# Tuning an Antibody Fv Against a Plant Tyrosine Phosphatase Domain

The target was a tyrosine specific protein phosphatases domain-containing protein from Poaceae, the grass family; the sequence may be one domain of it. Proteins of this class typically remove phosphate groups from tyrosine.

Target sequence: MGISKVTGIAATALLVSSLALRQAGVRAAATAPILATSCVAYVVTVASHTAVNVPWILGKTPSGRFPLWSSVLFGPFLMLARTYAKVKRFLRKENVYDEIAQGLYLGGWPFMAKHLPPGDPSVVDCTCELPRSSFVKVDEYVCLATWDTRAPLPSQIEFAARWACEKRAQGKPVYVHCAFGKVMEEVPVSCAQF

The binder was an antibody Fv, a heavy chain (HC) paired with a light chain (LC). Residues are counted straight along each chain as shown, not by an antibody numbering scheme.

Starting design, HC and LC: VH: QVQLVQSGAEVKKPGASVKVSCKASGYDFLLGNIQWVRQAPGQGLEWMGEINPYKDEPEYTENFKDRVTMTRDTSTSTVYMELSSLRSEDTAVYYCARLLFDPEKGKLYSVWGQGTLVTVSS VL: DIQMTQSPSSLSASVGDRVTITCGASENIRNRLNWYQQKPGKAPKLLIYGASNLADGVPSRFSGSGSGTDFTLTISSLQPEDFATYYCQNHYSSPKTFGQGTKVEIK

In silico complex, binder last:
Amino acid sequence: MGISKVTGIAATALLVSSLALRQAGVRAAATAPILATSCVAYVVTVASHTAVNVPWILGKTPSGRFPLWSSVLFGPFLMLARTYAKVKRFLRKENVYDEIAQGLYLGGWPFMAKHLPPGDPSVVDCTCELPRSSFVKVDEYVCLATWDTRAPLPSQIEFAARWACEKRAQGKPVYVHCAFGKVMEEVPVSCAQF
Amino acid sequence: QVQLVQSGAEVKKPGASVKVSCKASGYDFLLGNIQWVRQAPGQGLEWMGEINPYKDEPEYTENFKDRVTMTRDTSTSTVYMELSSLRSEDTAVYYCARLLFDPEKGKLYSVWGQGTLVTVSS
Amino acid sequence: DIQMTQSPSSLSASVGDRVTITCGASENIRNRLNWYQQKPGKAPKLLIYGASNLADGVPSRFSGSGSGTDFTLTISSLQPEDFATYYCQNHYSSPKTFGQGTKVEIK
Repeated sequence: MGISKVTGIAATALLVSSLALRQAGVRAAATAPILATSCVAYVVTVASHTAVNVPWILGKTPSGRFPLWSSVLFGPFLMLARTYAKVKRFLRKENVYDEIAQGLYLGGWPFMAKHLPPGDPSVVDCTCELPRSSFVKVDEYVCLATWDTRAPLPSQIEFAARWACEKRAQGKPVYVHCAFGKVMEEVPVSCAQF
Repeated sequence: QVQLVQSGAEVKKPGASVKVSCKASGYDFLLGNIQWVRQAPGQGLEWMGEINPYKDEPEYTENFKDRVTMTRDTSTSTVYMELSSLRSEDTAVYYCARLLFDPEKGKLYSVWGQGTLVTVSS
Repeated sequence: DIQMTQSPSSLSASVGDRVTITCGASENIRNRLNWYQQKPGKAPKLLIYGASNLADGVPSRFSGSGSGTDFTLTISSLQPEDFATYYCQNHYSSPKTFGQGTKVEIK
């Protein structure tokens, strides 16, 4: 199920709920947050659609941080994305990462230090909705902001590949991750270009 | 072919500021960090800080963080180091540098600017 | 901040001698240590990266070893062009501090 479809369903449910509460006589001030959340969810729906594909709208910085304006505006979505990734990791009980070549690892979002491959790896983050975890050093991290199940732009892939080659030459392992680490048709294309 | 070209020597009075430029050519400017290293006359190398041009996020040594600002201009492939509140002990040669990967040989090498002498005298 | 301590601060040697320079880190830096050579009036040049890997264009008489906190640069047979000052650099974490340097002089 694509992120655009999921957020669209959620946005519509929130819109309907807001309207129903207004019809039941609930004050506009009490229903306005629900409507605002619905509007933001529709923005995410449109931005994540394959025809639009605008991952930068979430405001994730190249260092993997979400600025205050983004944390406020997209907060419900960003928190749900983090929660869903954590729950899915627990329920599926799959390996967080796999070594696909010597020193090159592919996997899911590392939200605990044990989720990183051994050897103090350099990290390539292919997500737009998940933050850089505090145990990942800024100077060992690059972000290719990408909607889940999509490939980064060719120029982003080329940049990350060159960056990763320099890190590998220095003897550092490289960890490329998406949100869930599940092998998808598009994920192997992005990560295999190393 | 890969070059880092720095701005020319400067003479400054105590309390002034200096801004040294470092123009990169022959490689992808955004690829990796450019560090700034200074060397006082007859002394060793002192790491001042570095900037990642892609992230536009500098890191500084504690000694300099209140006085130094590192920036970059992607349109000209240039990084800048500005040091304020100059003192006589800031008299040094200032270098920009980075490590590069040679894919044909599979090895790293360093590229250094020619150095910029900054003299602080009253 | 990680402190890098080189030993000796200077040494005198003859052409053909085996020269050994040590570098100690105040904390574990894995194998993330670089060695540089600097001749008077010139910018430094990378010799060794990752404690033991020869940089591009560096003669095989140079070698590096060590990990953790203790590192060694070795010149197996000193040549006239090797008289210079040598620096180690922490490349594990910021600040990426240098050692104080070791001057290698002709005897």

Everything here, structures and outcomes alike, was computed; nothing was measured at the bench.

In the starting model, the antibody sat over two neighboring patches. One was a target helix running through F159, R162, W163, C165, E166 and A169 to Q170. The other was the strand and loop region around P62, S63, R65, V138, D139, Y141 and C143.

The heavy chain did most of the work. On the helix, HC L31 in CDR-H1 lay against target F159, R162, W163 and E166. From CDR-H3, HC F101 covered C165, E166 and A169, HC L108 covered A169 and Q170, and HC R98 formed a salt bridge with E166. Over the loops, CDR-H2 supplied HC Y54, K55 and E57, the last of these bridging to target R65. HC E50 and E59 sat near target D139, acid beside acid, which is normally unfavorable.

The light chain held the edge. LC R32 hydrogen-bonded to the backbone of target Q170, LC K96 paired with D139, and the backbone of LC Y92 hydrogen-bonded to K137.

Each variant was compared with the reference, meaning the best design up to that point.

## 1. LC Y92A

The first variant carried LC Y92A in CDR-L3, and it came out behind in the prediction. The starting design remained the reference. Before the mutation, the backbone of LC Y92 made a hydrogen bond to target K137. Afterward, the model could not place A92 against the target with any confidence. Alanine still has a backbone, so the lost bond cannot be put down simply to a missing chemical group. Perhaps the large aromatic ring had helped to hold the loop in place, but the contacts don't settle it.

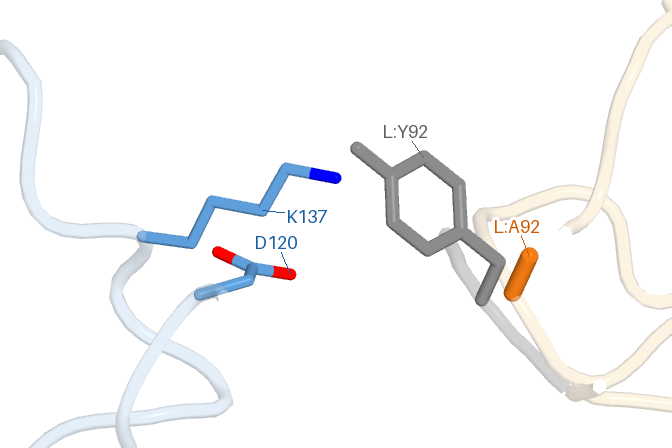
LC Y92A, with the old side chain gray, the new one orange and target residues D120 and K137 blue. These views use one predicted model apiece and draw its polar contacts as dashes; the text counts only contacts that most of the models share.

## 2. HC K55A

Next came HC K55A in CDR-H2. This variant came out ahead in the prediction and became the new reference, so A55 was carried forward. On paper the mutation gave up a lot: K55 had touched target P62, S63, V138 and Y141, and its side chain had hydrogen-bonded to the backbone of V138 and Y141. A55 kept only S63. Nearby, HC L30 now met F159, HC N52 hydrogen-bonded to the backbone of V138, and HC E57 reached V138, while the LC Y92 backbone bond to K137 disappeared. One plausible reason is that tucking a charged lysine among largely nonpolar neighbors carried a cost its hydrogen bonds did not repay.

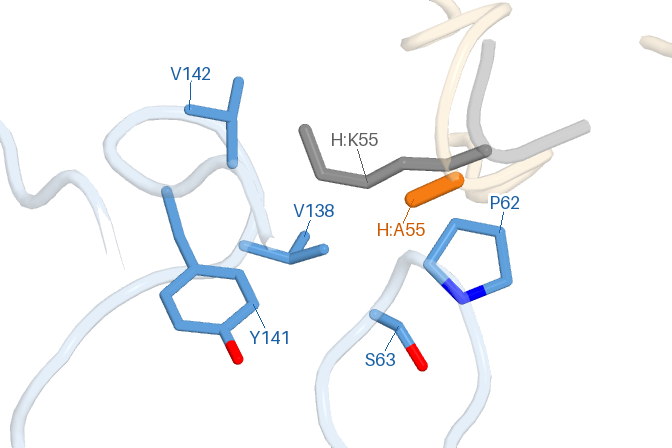
HC K55A beside target residues P62, S63, V138, Y141 and V142.

## 3. HC F101M

With A55 in place, the third variant tested HC F101M in CDR-H3. It came out level with the reference, which stayed unchanged. Both side chains rested on the same three helix residues of the target, C165, E166 and A169. Methionine is also large and mostly nonpolar, which probably explains why the swap made so little difference.

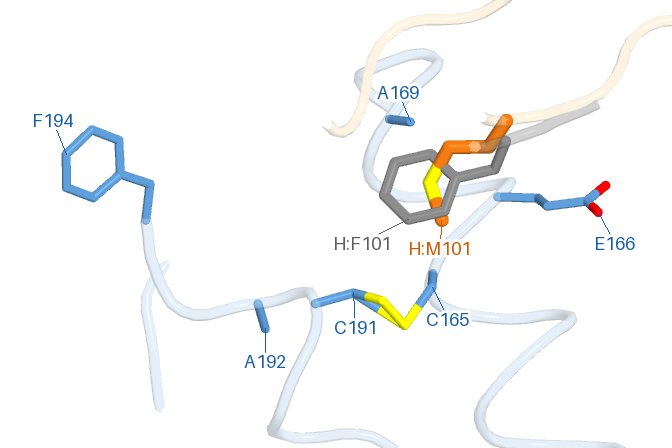
HC F101M beside target residues C165, E166, A169, C191, A192 and F194.

## 4. LC Y49M

LC Y49M changed a framework residue at the edge of the helix patch, and the prediction called it even. The reference was kept. Y49 had only grazed target A169 in that reference; M49 settled against Q170 instead. Meanwhile HC F101 lost its contact with C165. The small gain and small loss may have offset each other.

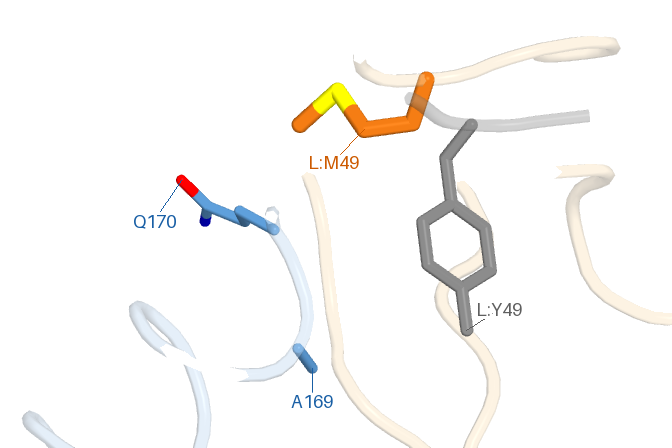
LC Y49M beside target residues A169 and Q170.

## 5. HC N33M

HC N33M, in CDR-H1, also finished on a par with the reference, so N33 stayed. The asparagine had just brushed target D139, and methionine made fuller contact with it. Elsewhere, HC A55 gained P62 and HC E57 gained a salt bridge with R132, but HC F101 lost C165 and HC L108 lost A169. A nonpolar side chain has little to offer an acid, which may be why the extra contact brought no predicted benefit.

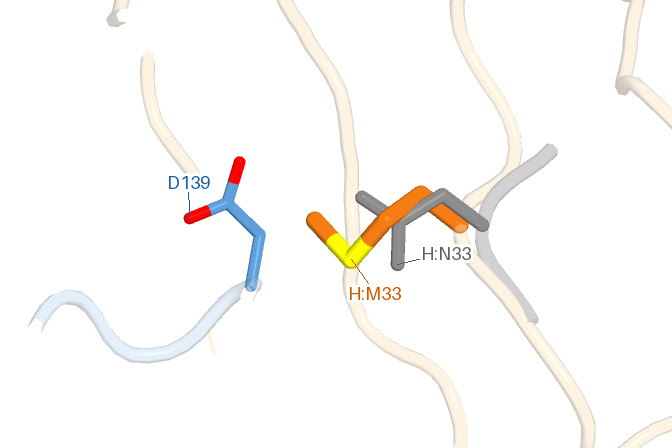
HC N33M beside target residue D139.

## 6. HC L30F

The sixth variant placed an aromatic ring in CDR-H1 with HC L30F. No real difference from the reference emerged, and L30 was retained. Leucine had been resting on target F159, and phenylalanine did the same. Both are bulky and nonpolar, so this neighbor probably accepts either.

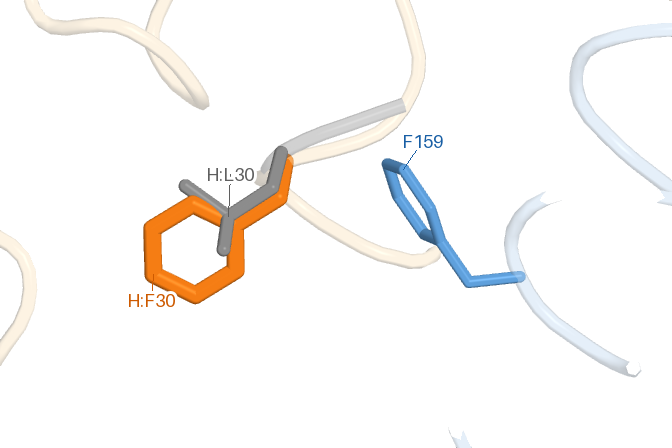
HC L30F beside target residue F159.

## 7. HC L30I

At the same position, HC L30I came out behind in the prediction, and again L30 stayed. Isoleucine is as greasy as leucine and kept the contact with target F159. The listed contacts therefore don't explain the drop. Isoleucine does branch closer to the backbone, but whether that mattered here is unknown.

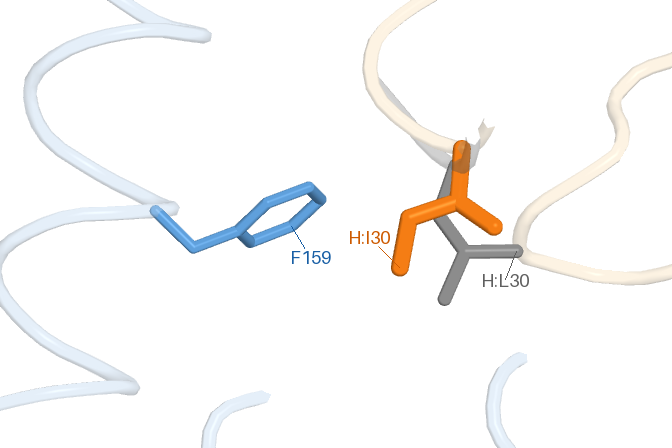
HC L30I beside target residue F159.

## 8. HC L108D

HC L108D swapped a nonpolar CDR-H3 residue for an acid, and the variant fell behind the reference, which held. L108 had covered target A169 and Q170; D108 only skimmed Q170. HC F101 also lost C165, and HC E59 moved away from D139. The likeliest reason is that a small charged group cannot replace leucine's nonpolar contact with A169.

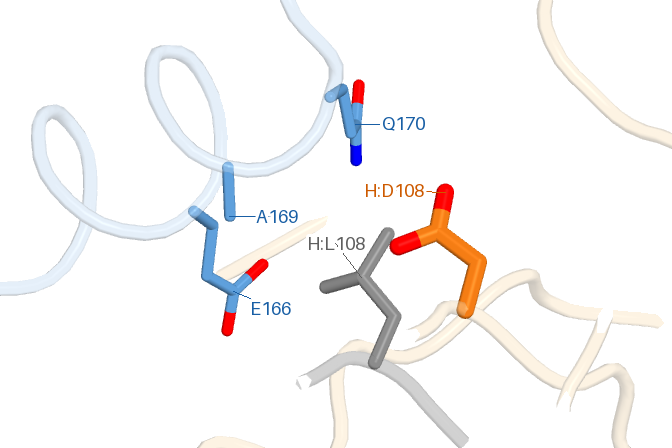
HC L108D beside target residues E166, A169 and Q170.

## 9. LC H91E

In CDR-L3, LC H91E matched the reference in the prediction, so H91 was kept. The histidine had only skimmed target Q170, and the glutamate made no lasting contact at all. With so little contact to lose, a neutral result is unsurprising.

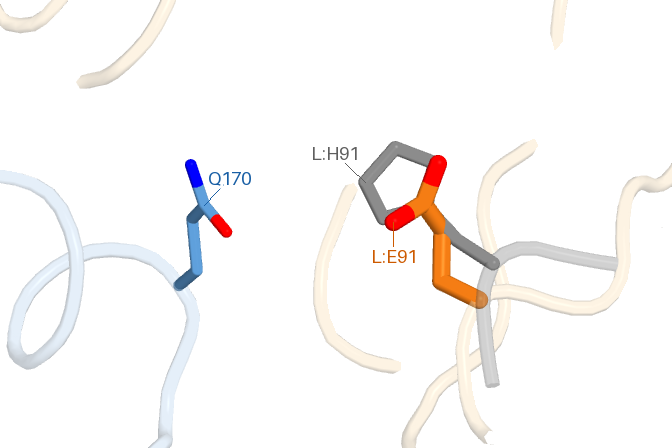
LC H91E beside target residue Q170.

## 10. HC P58A

The next variant carried HC P58A, near the end of CDR-H2. It came out ahead in the prediction and became the reference, now holding A55 and A58. Neither proline nor alanine at this position touched the target, so any effect had to be indirect. Around it, HC N33 and HC N52 both formed hydrogen bonds to target D139, while N52 gave up its bond to the V138 backbone and HC E57 gave up S63. Proline stiffens a chain, so removing it may have let the loop settle differently, though that remains a guess.

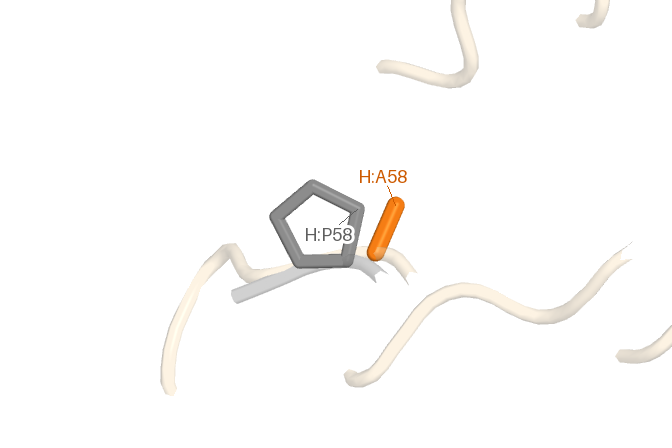
HC P58A, with no target residue close enough to be drawn.

## 11. HC N33F

Position 33 came back with HC N33F, now that N33 was bonded to D139. The variant came out far behind in the prediction, and the reference stood. The phenylalanine lay against target D139 but could not hydrogen-bond to it through its side chain. HC N52 lost its own bond to D139 as well, and a regained HC E57 bond to S63 did not make up for it. A likely reason is that a nonpolar ring is a poor partner for an acid that had been paired with polar groups.

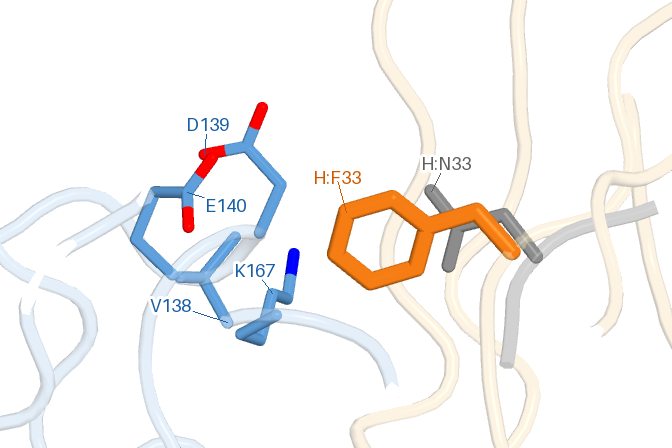
HC N33F beside target residues V138, D139, E140 and K167.

## 12. LC Y49W

LC Y49W put a larger ring on the framework edge and came out behind in the prediction; Y49 stayed. Locally the contact grew, from a light touch on target A169 to solid contact with A169 and Q170. Across the interface, though, HC N33 and N52 both lost D139, and HC F101 lost E166. N52 returned to the V138 backbone and E57 to S63. The bulk of tryptophan may have shifted the pose, at the expense of the D139 bonds.

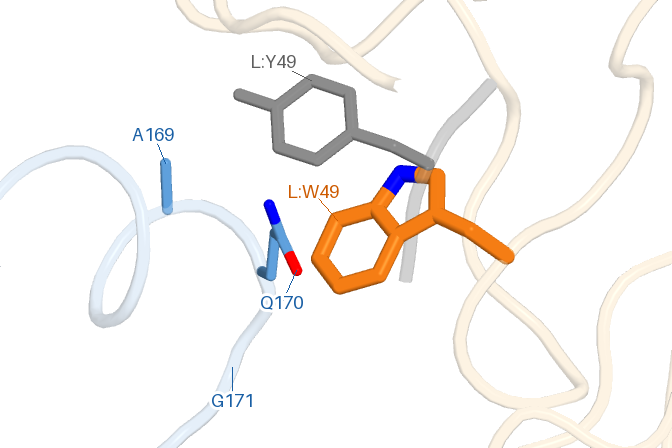
LC Y49W beside target residues A169, Q170 and G171.

## 13. HC N52S

With HC N52S, a CDR-H2 asparagine became serine, and the variant came out behind. The reference kept N52. Its hydrogen bond to target D139 vanished, and S52 found no stable partner. HC N33 also lost D139, and LC R32 lost the backbone of Q170. Serine is polar too, but shorter, so it may simply not have reached.

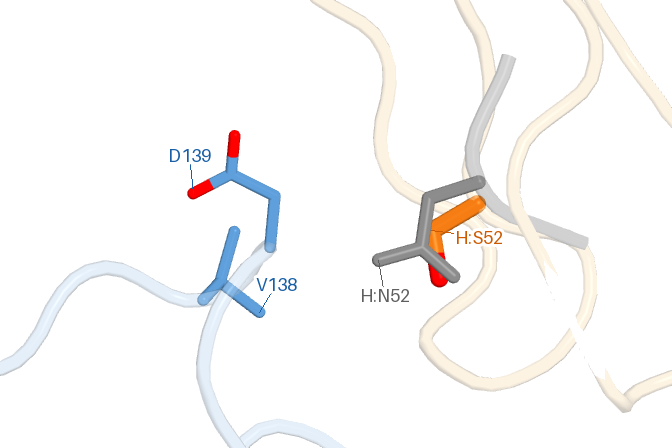
HC N52S beside target residues V138 and D139.

## 14. HC N33R

HC N33R set a positive charge next to acidic D139, yet this variant also came out behind in the prediction, leaving N33 in the reference. R33 did touch target D139, but the model showed no salt bridge, and the asparagine's hydrogen bond was gone. Opposite charge alone was apparently not enough; the longer side chain may have fitted poorly.

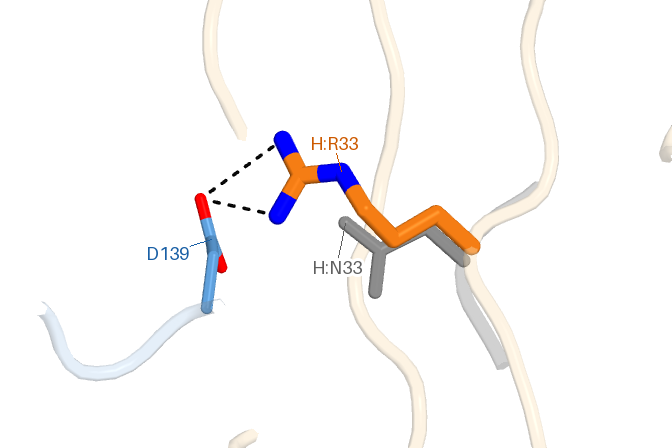
HC N33R beside target residue D139.

## 15. LC H91D

LC H91D gave position 91 another acid, and it scored neither ahead nor behind in any meaningful way. H91 remained. Contact with target Q170 went from slight to none, HC E57 regained its bond to S63, and HC L108 lost A169. As with glutamate, there was little at this position to disturb.

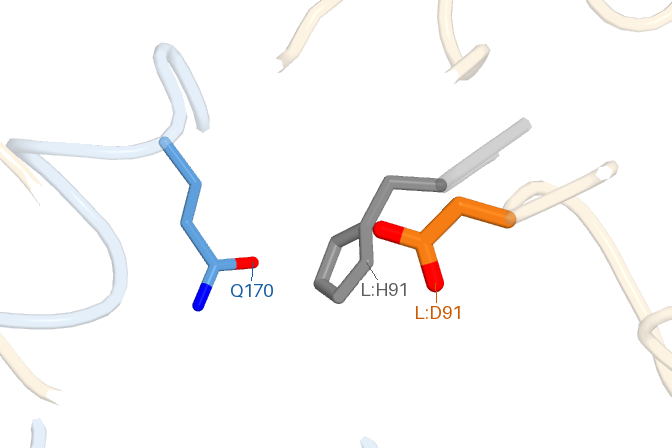
LC H91D beside target residue Q170.

## 16. HC F101L

HC F101L returned to the middle of CDR-H3. The variant came out ahead in the prediction and became the reference, with A55, A58 and L101 together. L101 kept target C165 and E166 but let go of A169, so the contacts alone don't account for the gain. Leucine is smaller than phenylalanine, and relief from crowding is possible but unproven.

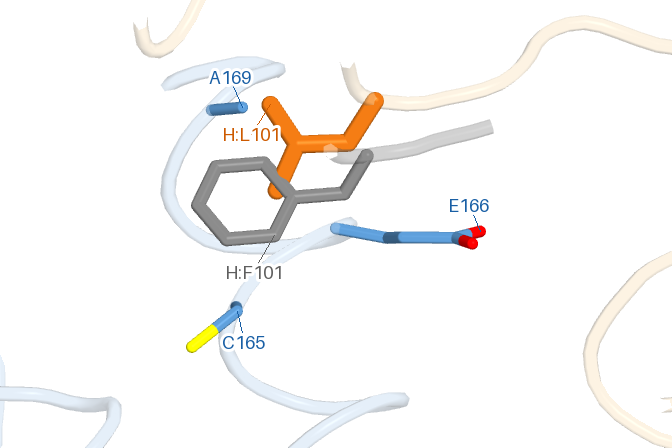
HC F101L beside target residues C165, E166 and A169.

## 17. HC L100P

The last variant, HC L100P, sat next door in CDR-H3 and tied with the reference, so L100 stayed. Leucine and proline alike made only slight contact with target E166, which fits the flat result.

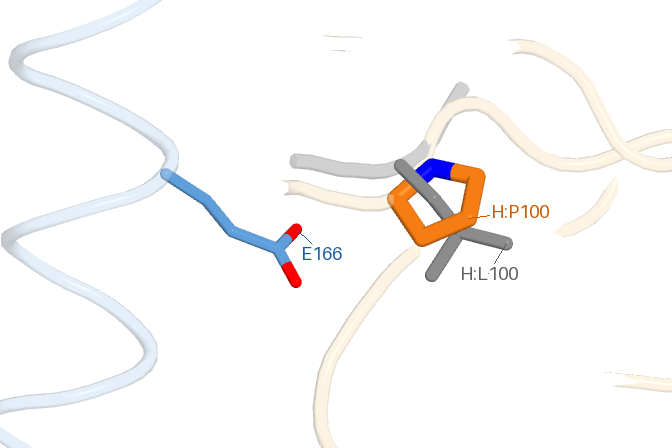
HC L100P beside target residue E166.

## The final design

The overall best was therefore the starting design plus HC K55A/P58A/F101L, predicted to be far better than where it began.

Final design, HC and LC: VH: QVQLVQSGAEVKKPGASVKVSCKASGYDFLLGNIQWVRQAPGQGLEWMGEINPYADEAEYTENFKDRVTMTRDTSTSTVYMELSSLRSEDTAVYYCARLLLDPEKGKLYSVWGQGTLVTVSS VL: DIQMTQSPSSLSASVGDRVTITCGASENIRNRLNWYQQKPGKAPKLLIYGASNLADGVPSRFSGSGSGTDFTLTISSLQPEDFATYYCQNHYSSPKTFGQGTKVEIK

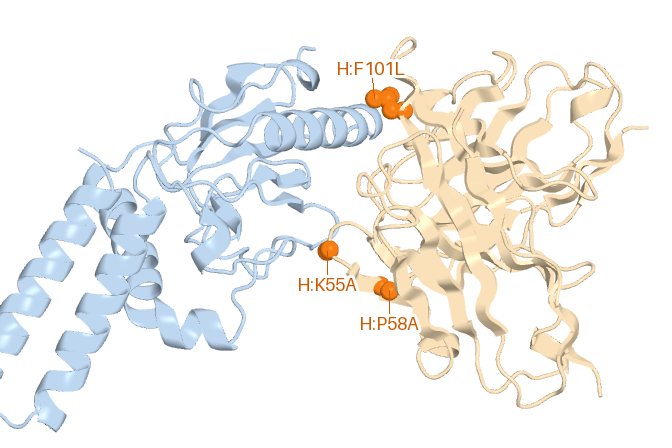
The whole final complex, with the target pale blue, the binder pale orange and the side chains that differ from the start shown as orange spheres.

## What this target wants from a binder

The predictions favor nonpolar side chains along the target helix. HC L31 lay on F159, R162 and W163 in the final model. At HC 30, leucine or phenylalanine suited F159, while isoleucine did worse for reasons the contacts don't show. At HC 101, leucine was preferred, with phenylalanine and methionine about equal to each other. HC L108 should stay nonpolar, since aspartate there was costly. HC R98 offered a charge match to E166, though it was never varied.

Around D139, they favor asparagine at HC 33 and 52. Once N33 was hydrogen-bonded there, phenylalanine and arginine both fell behind; methionine had broken even earlier, before that bond formed. Avoid shortening N52 to serine.

In CDR-H2, small residues at HC 55 and 58 were favored, even where that meant fewer direct contacts. HC Y54, over P62, V142 and F159, and HC E57, paired with R65, remained in the final interface but were not tested.

On the light chain, avoid tryptophan at LC 49; methionine there was neutral. LC 91 tolerated either acid. Alanine at LC 92 hurt, but only in the starting design was this tried. LC R32, bonded to the Q170 backbone, and LC R30, paired with D120, look worth keeping, though neither was mutated.

The broader lesson is that counting contacts was a poor guide: K55A lost several and came out ahead, while Y49W gained some locally and came out behind.